The target is a CheY family response regulator from Gammaproteobacteria: MKKRILLVEDNLATQSQLIEILQALGYSPATANDGLGGLNLALNKRFDLIITDHKMPLMDGLVLARNLREDSFYKNVPIVLLTTDDYSLVAARAEKLNINTVLAKPLNKGDLAAALNDYAEQDIA

The starting binder is a nanobody: EVQLVESGGGVVQPGGSLRLSCVASRISIRFRIMAWYRQTPGNQRDWLATITSRGSTAYADSVKGRFTVSRDNAKNTVYLQMNSLRPEDTALYYCRDSSSGYWGQGTLVTVSS

Computed backbone of the complex, before any changes:
Amino acid sequence: MKKRILLVEDNLATQSQLIEILQALGYSPATANDGLGGLNLALNKRFDLIITDHKMPLMDGLVLARNLREDSFYKNVPIVLLTTDDYSLVAARAEKLNINTVLAKPLNKGDLAAALNDYAEQDIA
Amino acid sequence: EVQLVESGGGVVQPGGSLRLSCVASRISIRFRIMAWYRQTPGNQRDWLATITSRGSTAYADSVKGRFTVSRDNAKNTVYLQMNSLRPEDTALYYCRDSSSGYWGQGTLVTVSS
Repeated sequence: MKKRILLVEDNLATQSQLIEILQALGYSPATANDGLGGLNLALNKRFDLIITDHKMPLMDGLVLARNLREDSFYKNVPIVLLTTDDYSLVAARAEKLNINTVLAKPLNKGDLAAALNDYAEQDIA
Repeated sequence: EVQLVESGGGVVQPGGSLRLSCVASRISIRFRIMAWYRQTPGNQRDWLATITSRGSTAYADSVKGRFTVSRDNAKNTVYLQMNSLRPEDTALYYCRDSSSGYWGQGTLVTVSS
């Protein structure tokens, strides 16, 4: 079964690029333009994977992840964090929040494809 | 600071094989997404292959079936096995830690008779 993906990205050009990549890989993501909108969608619909930008106004991706991890459904749902920050600055917080994948921006299509392949088996269970 | 050191480049005849290695220092690759790129003069770096921490892979169409990426976390090393090499594979080959965005310095592969 196709994974239900939520994409949270505040930059509209980047969001469009990511939608095109995901569609080329056979996914139809739901989208949100900020962390609060992403949280609302996640809590009202169920997603099998979350892709979120790290730096966003007001509610960033790490804060979004923390709120999701407080919901029993999202305790183990894969989260992919996209960041421009030094990996060492985000790694400890990402690990503490059980964030499964960190990818540096600018994002390469092949890296995202490989990361999504990690979670393809979860659709079968 | 993170260092990625590629090795294994050299001169090989068309149809030949090479195995490139990328050894990381000051970080463990165990939880990182690692990738290989190549660059010819006057062009941007072209993505070739990616391997995730869990072992999932993806390949560019130009190398699929000929190149294989693999990892050995105990040796903190990523490999690129290159088979059926062609003159157009001549390039500077780079390892990248896609989780952090850091690059190696590259290793040169020349395919010529």

The site takes in the target's helical residues Y87 and G110 through Y119, a strand from T101 to A104, and nearby loops. Numbering runs sequentially along each chain, with no antibody scheme. All structures and binding effects here come from prediction, not from laboratory experiments. Each step is compared with the current lead, initially the starting binder.

## Step 1: position 99

Would the binder bind better or worse after S99G in CDR3? Worse, by prediction. The serine rests against target Y87 and hydrogen bonds to the backbone of target V102, whereas glycine only grazes that surface. Losing the side chain, and perhaps loosening the loop, probably explains the drop.

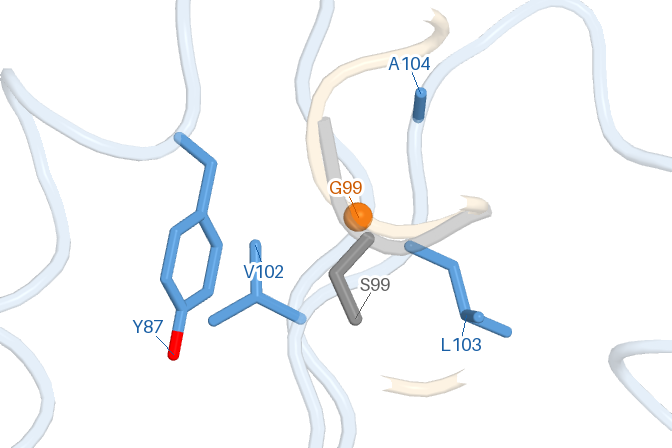
S99G beside target Y87, V102, L103 and A104, with the old side chain gray, the new one orange and target residues blue. Here and below, any dashes link polar atoms that lie close in one sampled model; some don't hold up in repeat predictions, and the text doesn't count them.

## Step 2: positions 54 and 56

Do R54A and S56T in CDR2 favour or disfavour binding? They are predicted to disfavour it strongly. Alanine gives up most of the arginine's packing on target D118. Threonine still hydrogen bonds to D118 but loses the serine's packing there and its bond to that residue's backbone. Binder T57 also loses its bond to target N117. Either replacement could be responsible.

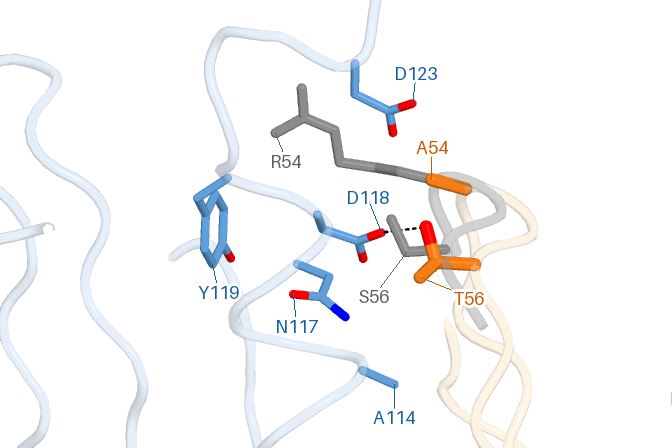
R54A and S56T near target N117, D118 and Y119.

## Step 3: positions 50 and 52

Are T50N and T52F in CDR2 expected to increase affinity? No, a large decrease is expected. Both threonines lie against target A114, with T50 hydrogen bonding to target D111 and T52 to target D118. The variant has no reliable modelled pose. Phenylalanine is bulky and lacks a hydroxyl, and asparagine has a different reach, so both may fit poorly.

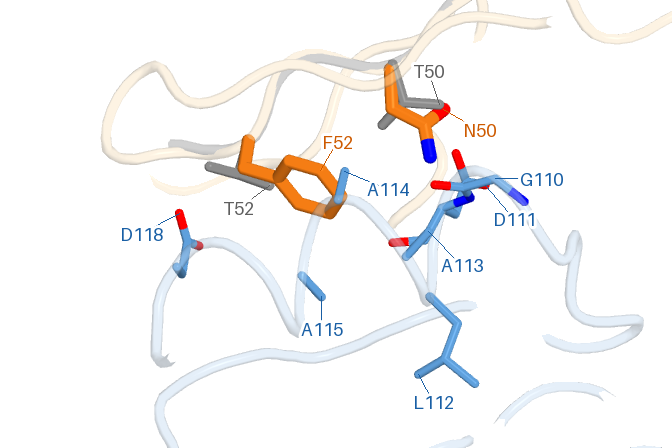
T50N and T52F, laid onto the earlier pose, near target D111, A114 and D118.

## Step 4: position 52

What verdict would you give T52P? Very unfavourable: predicted binding falls sharply, and the binder's placement becomes uncertain. Proline cannot supply the threonine's hydrogen bond to target D118 and may also distort CDR2. Made alone, this replacement shows that the position is sensitive.

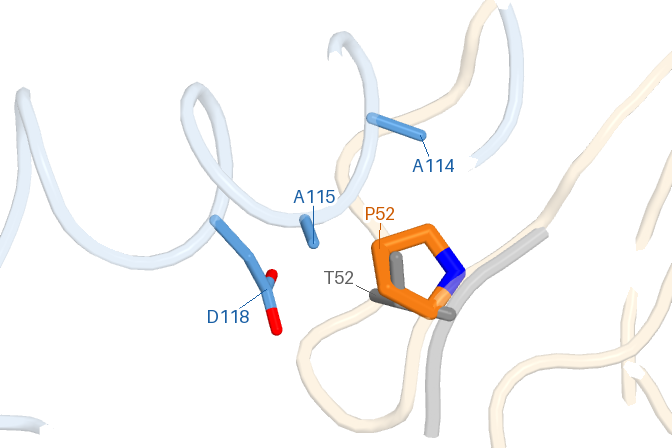
T52P beside target A114, A115 and D118.

## Step 5: positions 53 and 100

Should S53N in CDR2 and S100A in CDR3 be avoided? No, together they boost predicted binding, and the variant becomes the current lead. Binder S53 has no steady partner, while the longer asparagine just reaches target N100 and, in later models, hydrogen bonds to its backbone. Alanine packs on target Y87 as serine does, suggesting that the hydroxyl is dispensable. Neither replacement can be credited alone.

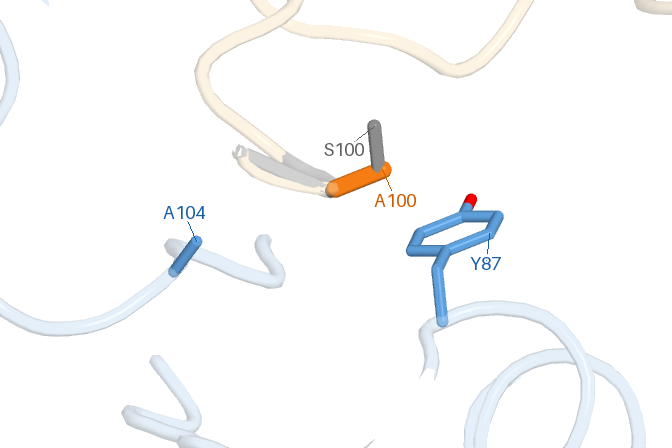
S100A beside target Y87 and A104.

## Step 6: positions 50 and 96

Would binding be better or worse after T50N in CDR2 and R96N in CDR3? Much worse, the prediction suggests. In the current lead, both positions engage target D111, T50 through a hydrogen bond and R96 through a salt bridge. No dependable pose emerges for the variant. Disturbing both partners of this aspartate, and removing a complementary charge, is a plausible cause.

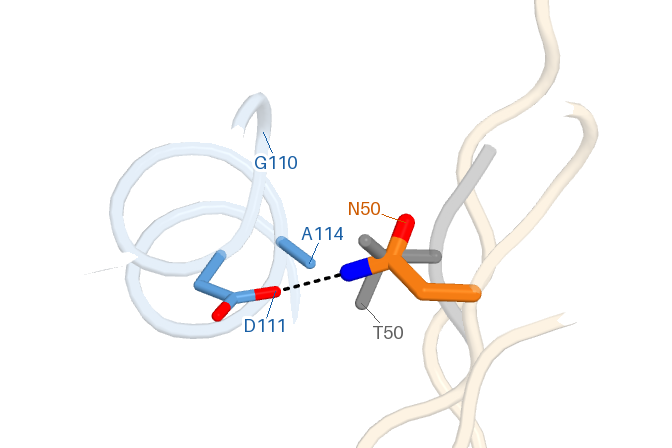
T50N near target G110, D111 and A114.

## Step 7: position 54

Does R54L in CDR2 favour or disfavour binding? It favours predicted binding and joins the current lead. Leucine packs on target D118 and Y119, as arginine does, and the backbone of binder S56 gains a hydrogen bond to D118. The arginine forms no salt bridge here, so a compact nonpolar side chain may cover this surface just as well while letting the loop settle.

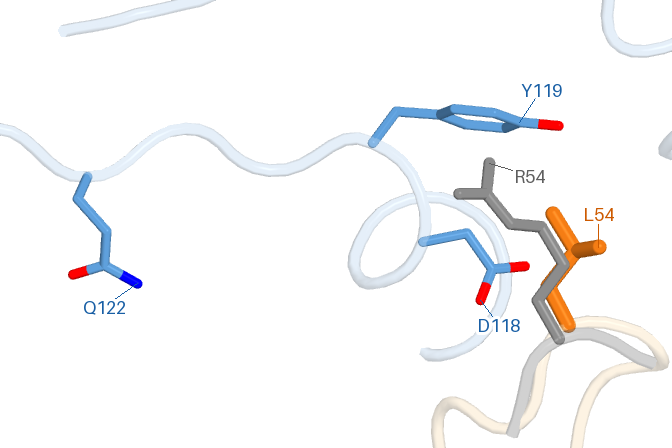
R54L beside target D118, Y119 and Q122.

## Step 8: position 58

Is A58F in CDR2 expected to increase affinity? No, a steep decrease is expected. Alanine sits against target A114, and phenylalanine spreads onto target G110 and A113 too. However, binder N53 loses its bond to target N100, L54 leaves target Y119, and the S56 backbone releases target D118. The ring probably props CDR2 away from the helix.

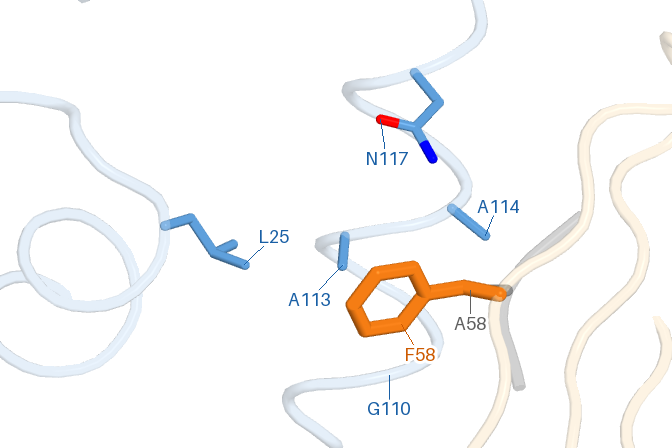
A58F near target G110, A113 and A114.

## Step 9: positions 54 and 55

What verdict would you give L54K with G55E in CDR2? Unfavourable: modelled binding goes down. Lysine keeps the leucine's contact with target D118 but not with Y119. Glycine skims D118, while glutamate finds no stable partner and may be repelled by it. Binder I33 and S98 gain packing, but N53 and the S56 backbone lose their hydrogen bonds, suggesting that CDR2 is less well seated.

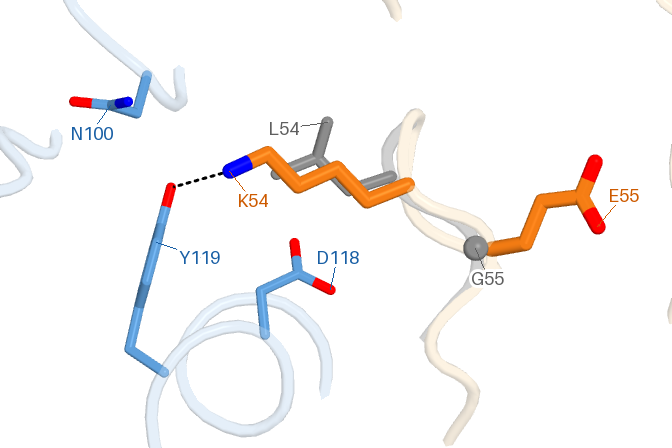
L54K and G55E near target N100, D118 and Y119.

## Step 10: positions 52 and 58

Should T52S and A58K in CDR2 be avoided? As a pair, yes: predicted binding drops heavily. Serine keeps the hydrogen bond to target D118 but no longer packs on it. Lysine extends from target A114 to A113. Despite extra packing by binder I33 and S98, the CDR2 contacts lost in step 8 disappear again. That resemblance points to crowding at position 58, though T52S may contribute.

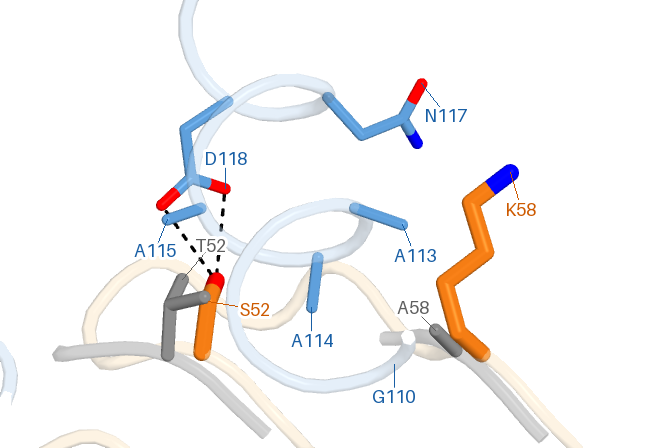
T52S and A58K near target A113, A114 and D118.

## Step 11: positions 33 and 56

Would binding be better or worse after I33T in CDR1 and S56Y in CDR2? Far worse, as modelled. Threonine still touches target L103, though with less nonpolar surface than isoleucine. Tyrosine packs on target N117 and D118 but loses all the serine's hydrogen bonds to D118, and binder L54 slips off target Y119. Those lost bonds are the likelier cause.

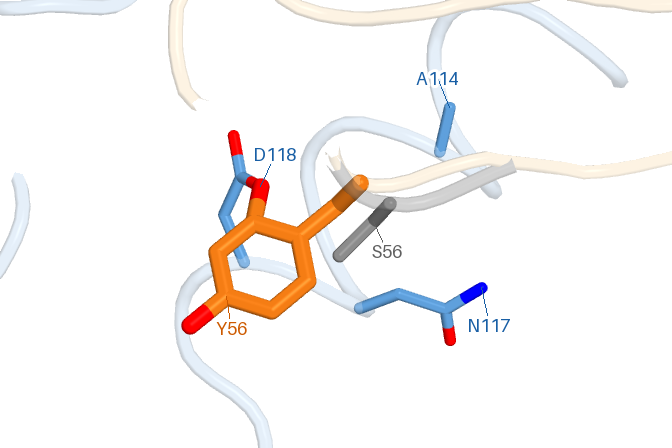
S56Y beside target A114, N117 and D118.

## Step 12: positions 96 and 100

Do R96V and A100Y in CDR3 favour or disfavour binding? They greatly disfavour it in the prediction. Valine gives up the salt bridge to target D111. Tyrosine reaches beyond target Y87 to V90, A91 and V102, yet CDR2 loses contacts with target N100, D118 and Y119. The wider packing may fail to repay the lost charge pair, or may itself shift the binder.

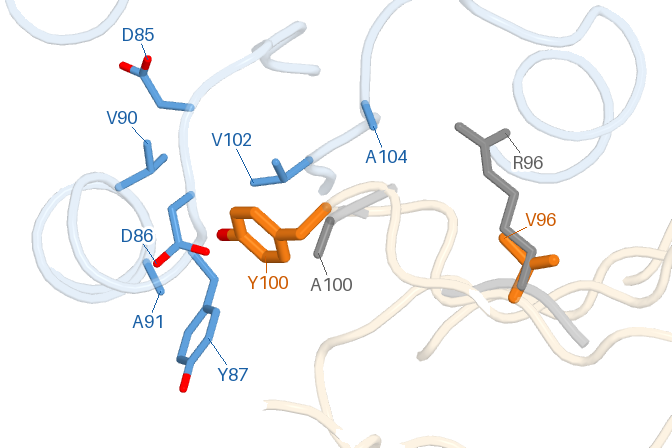
R96V and A100Y with target Y87, V90, A91 and V102.

## Step 13: positions 50 and 99

Are T50S in CDR2 and S99D in CDR3 expected to increase affinity? No, a major decrease is expected, with no trustworthy pose. Serine lacks the methyl group that probably helps T50 pack on target D111 and A114. Binder S99 touches target Y87 and bonds to the backbone of target V102 and A104, a snug setting that may not tolerate aspartate's charge.

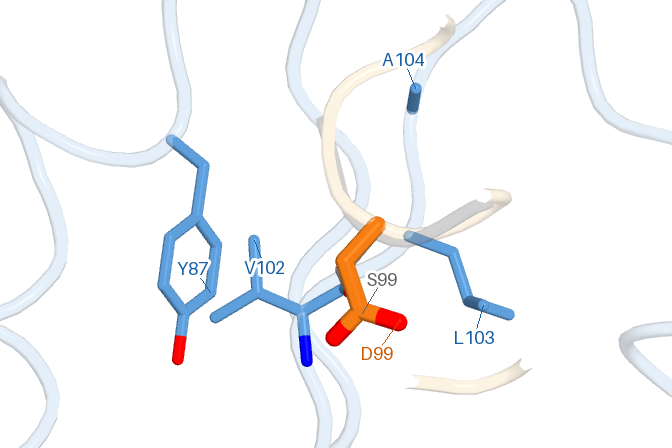
S99D beside target Y87, V102, L103 and A104.

## Step 14: positions 33 and 54

What verdict would you give I33Q in CDR1 with L54R in CDR2? Unfavourable: computed binding declines. Glutamine keeps the contact with target L103 and adds hydrogen bonds to target D111. Arginine covers target D118 and Y119 as leucine does, but binder N53 loses its bond to target N100. Undoing step 7 probably costs something, and the new bonds may not offset burying a polar group.

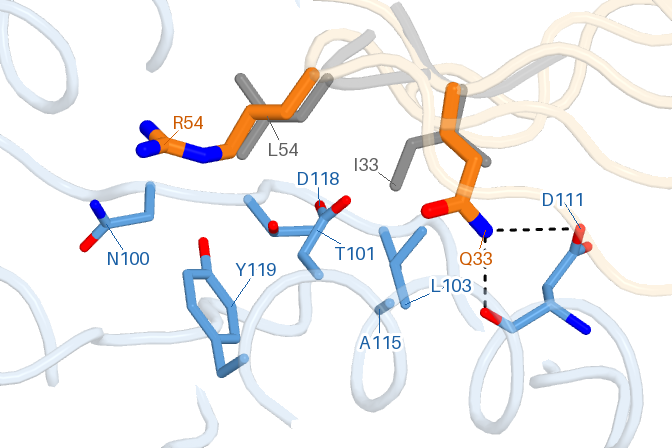
I33Q and L54R near target L103, D111, D118 and Y119.

## Step 15: positions 56 and 57

Should S56R and T57A in CDR2 be avoided? Together, yes: predicted binding falls a long way. Arginine touches target D118 without forming a salt bridge, and gives up the serine's hydrogen bonds and its packing on target N117. The backbone bond from position 57 to N117 also goes. A close fit seems to matter more here than opposite charge.

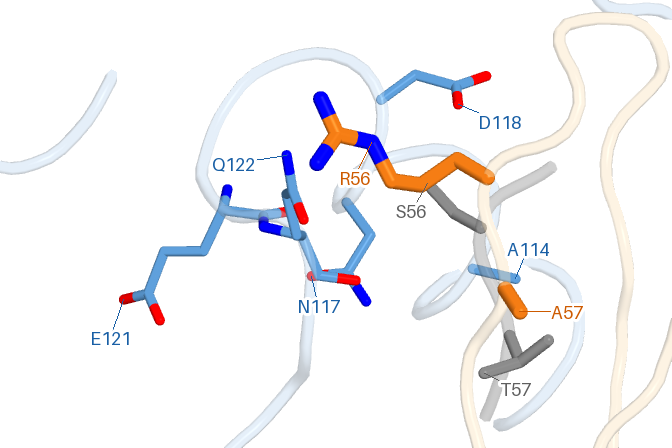
S56R and T57A near target N117 and D118.

## Step 16: positions 101 and 102

Would binding be better or worse after G101N and Y102K in CDR3? Better, by prediction, and both enter the current lead. Glycine only brushes target A104, while asparagine also grazes target K105 and P106. Lysine loses the tyrosine's hydrogen bond to target D86 and finds no lasting partner. Binder R96 gains a bond to the backbone of target P106, so the benefit may be indirect, through a repositioned CDR3.

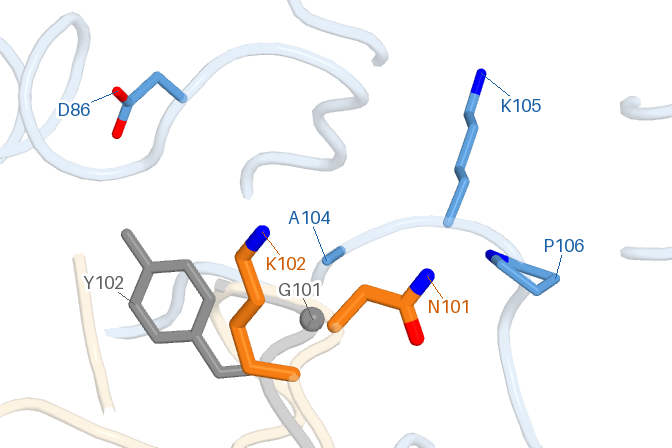
G101N and Y102K near target D86, A104, K105 and P106.

## Step 17: positions 52 and 53

Do T52I and N53L in CDR2 favour or disfavour binding? They are predicted to disfavour it severely, leaving the pose unresolved. These nonpolar side chains cannot make the hydrogen bonds from T52 to target D118 and from N53 to the backbone of target N100. Similar size is apparently no substitute for those polar groups.

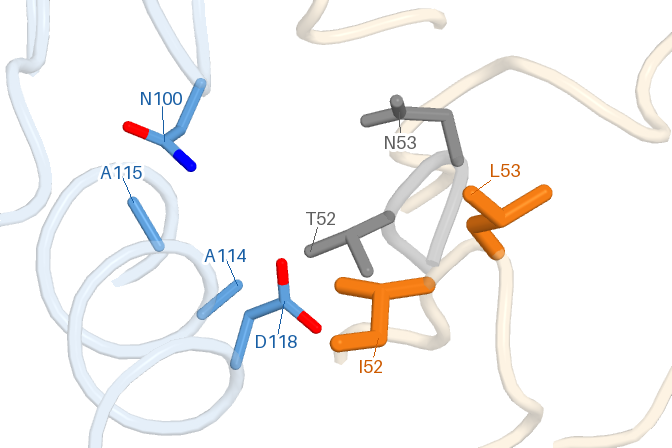
T52I and N53L near target N100, A114 and D118.

## Step 18: position 98

Is S98T in CDR3 expected to increase affinity? No, a large decrease is expected, and no convincing pose is found. The serine pairs backbone to backbone with target A104 and hydrogen bonds to target D111. Threonine keeps the hydroxyl, so its extra methyl group probably crowds this spot or alters the backbone geometry.

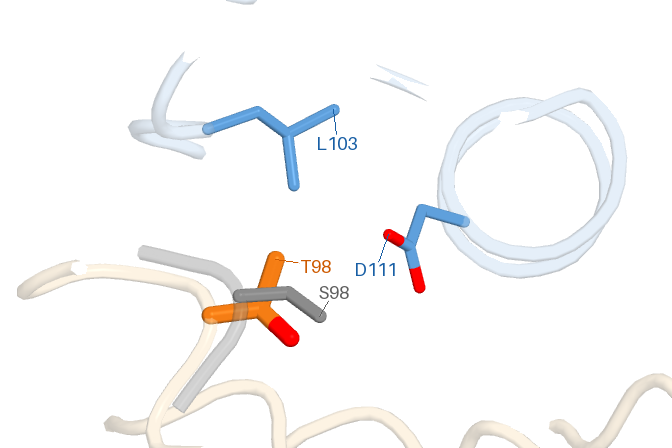
S98T beside target L103 and D111.

## What this target wants

The best design carries S53N, R54L, S100A, G101N and Y102K, with a confidently modelled interface and much better predicted binding than the start: EVQLVESGGGVVQPGGSLRLSCVASRISIRFRIMAWYRQTPGNQRDWLATITNLGSTAYADSVKGRFTVSRDNAKNTVYLQMNSLRPEDTALYYCRDSSANKWGQGTLVTVSS

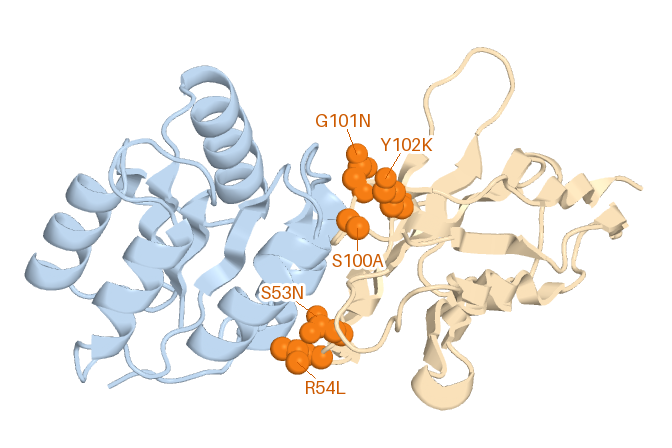
The final complex, with the target pale blue, the binder pale orange and side chains that differ from the start as orange spheres.

The predictions favour precisely placed partners for the target's aspartates: binder T50, R96 and S98 for D111, and binder T52 and S56 for D118. Small hydroxyl side chains suit these spots, alongside the positive charge at 96. Binder S98 and S99 also fasten CDR3 to the target strand at V102 and A104.

Around this polar core, the predictions favour modest nonpolar side chains: binder I33 on target L103, L54 on target D118 and Y119, and A58 on target A114. Binder R32 and W47, never varied, pack on target Y87 and on target N108 and G110, respectively. The gains come at the margins, with leucine at 54 the only one isolated; N53 with A100, and N101 with K102, are supported only as pairs.

The predictions argue against bulk at binder positions 56 and 58, glycine at 99, proline at 52 and even threonine at 98. Extra contacts are poor compensation when the hydrogen bonds and salt bridge at the target's aspartates are disturbed.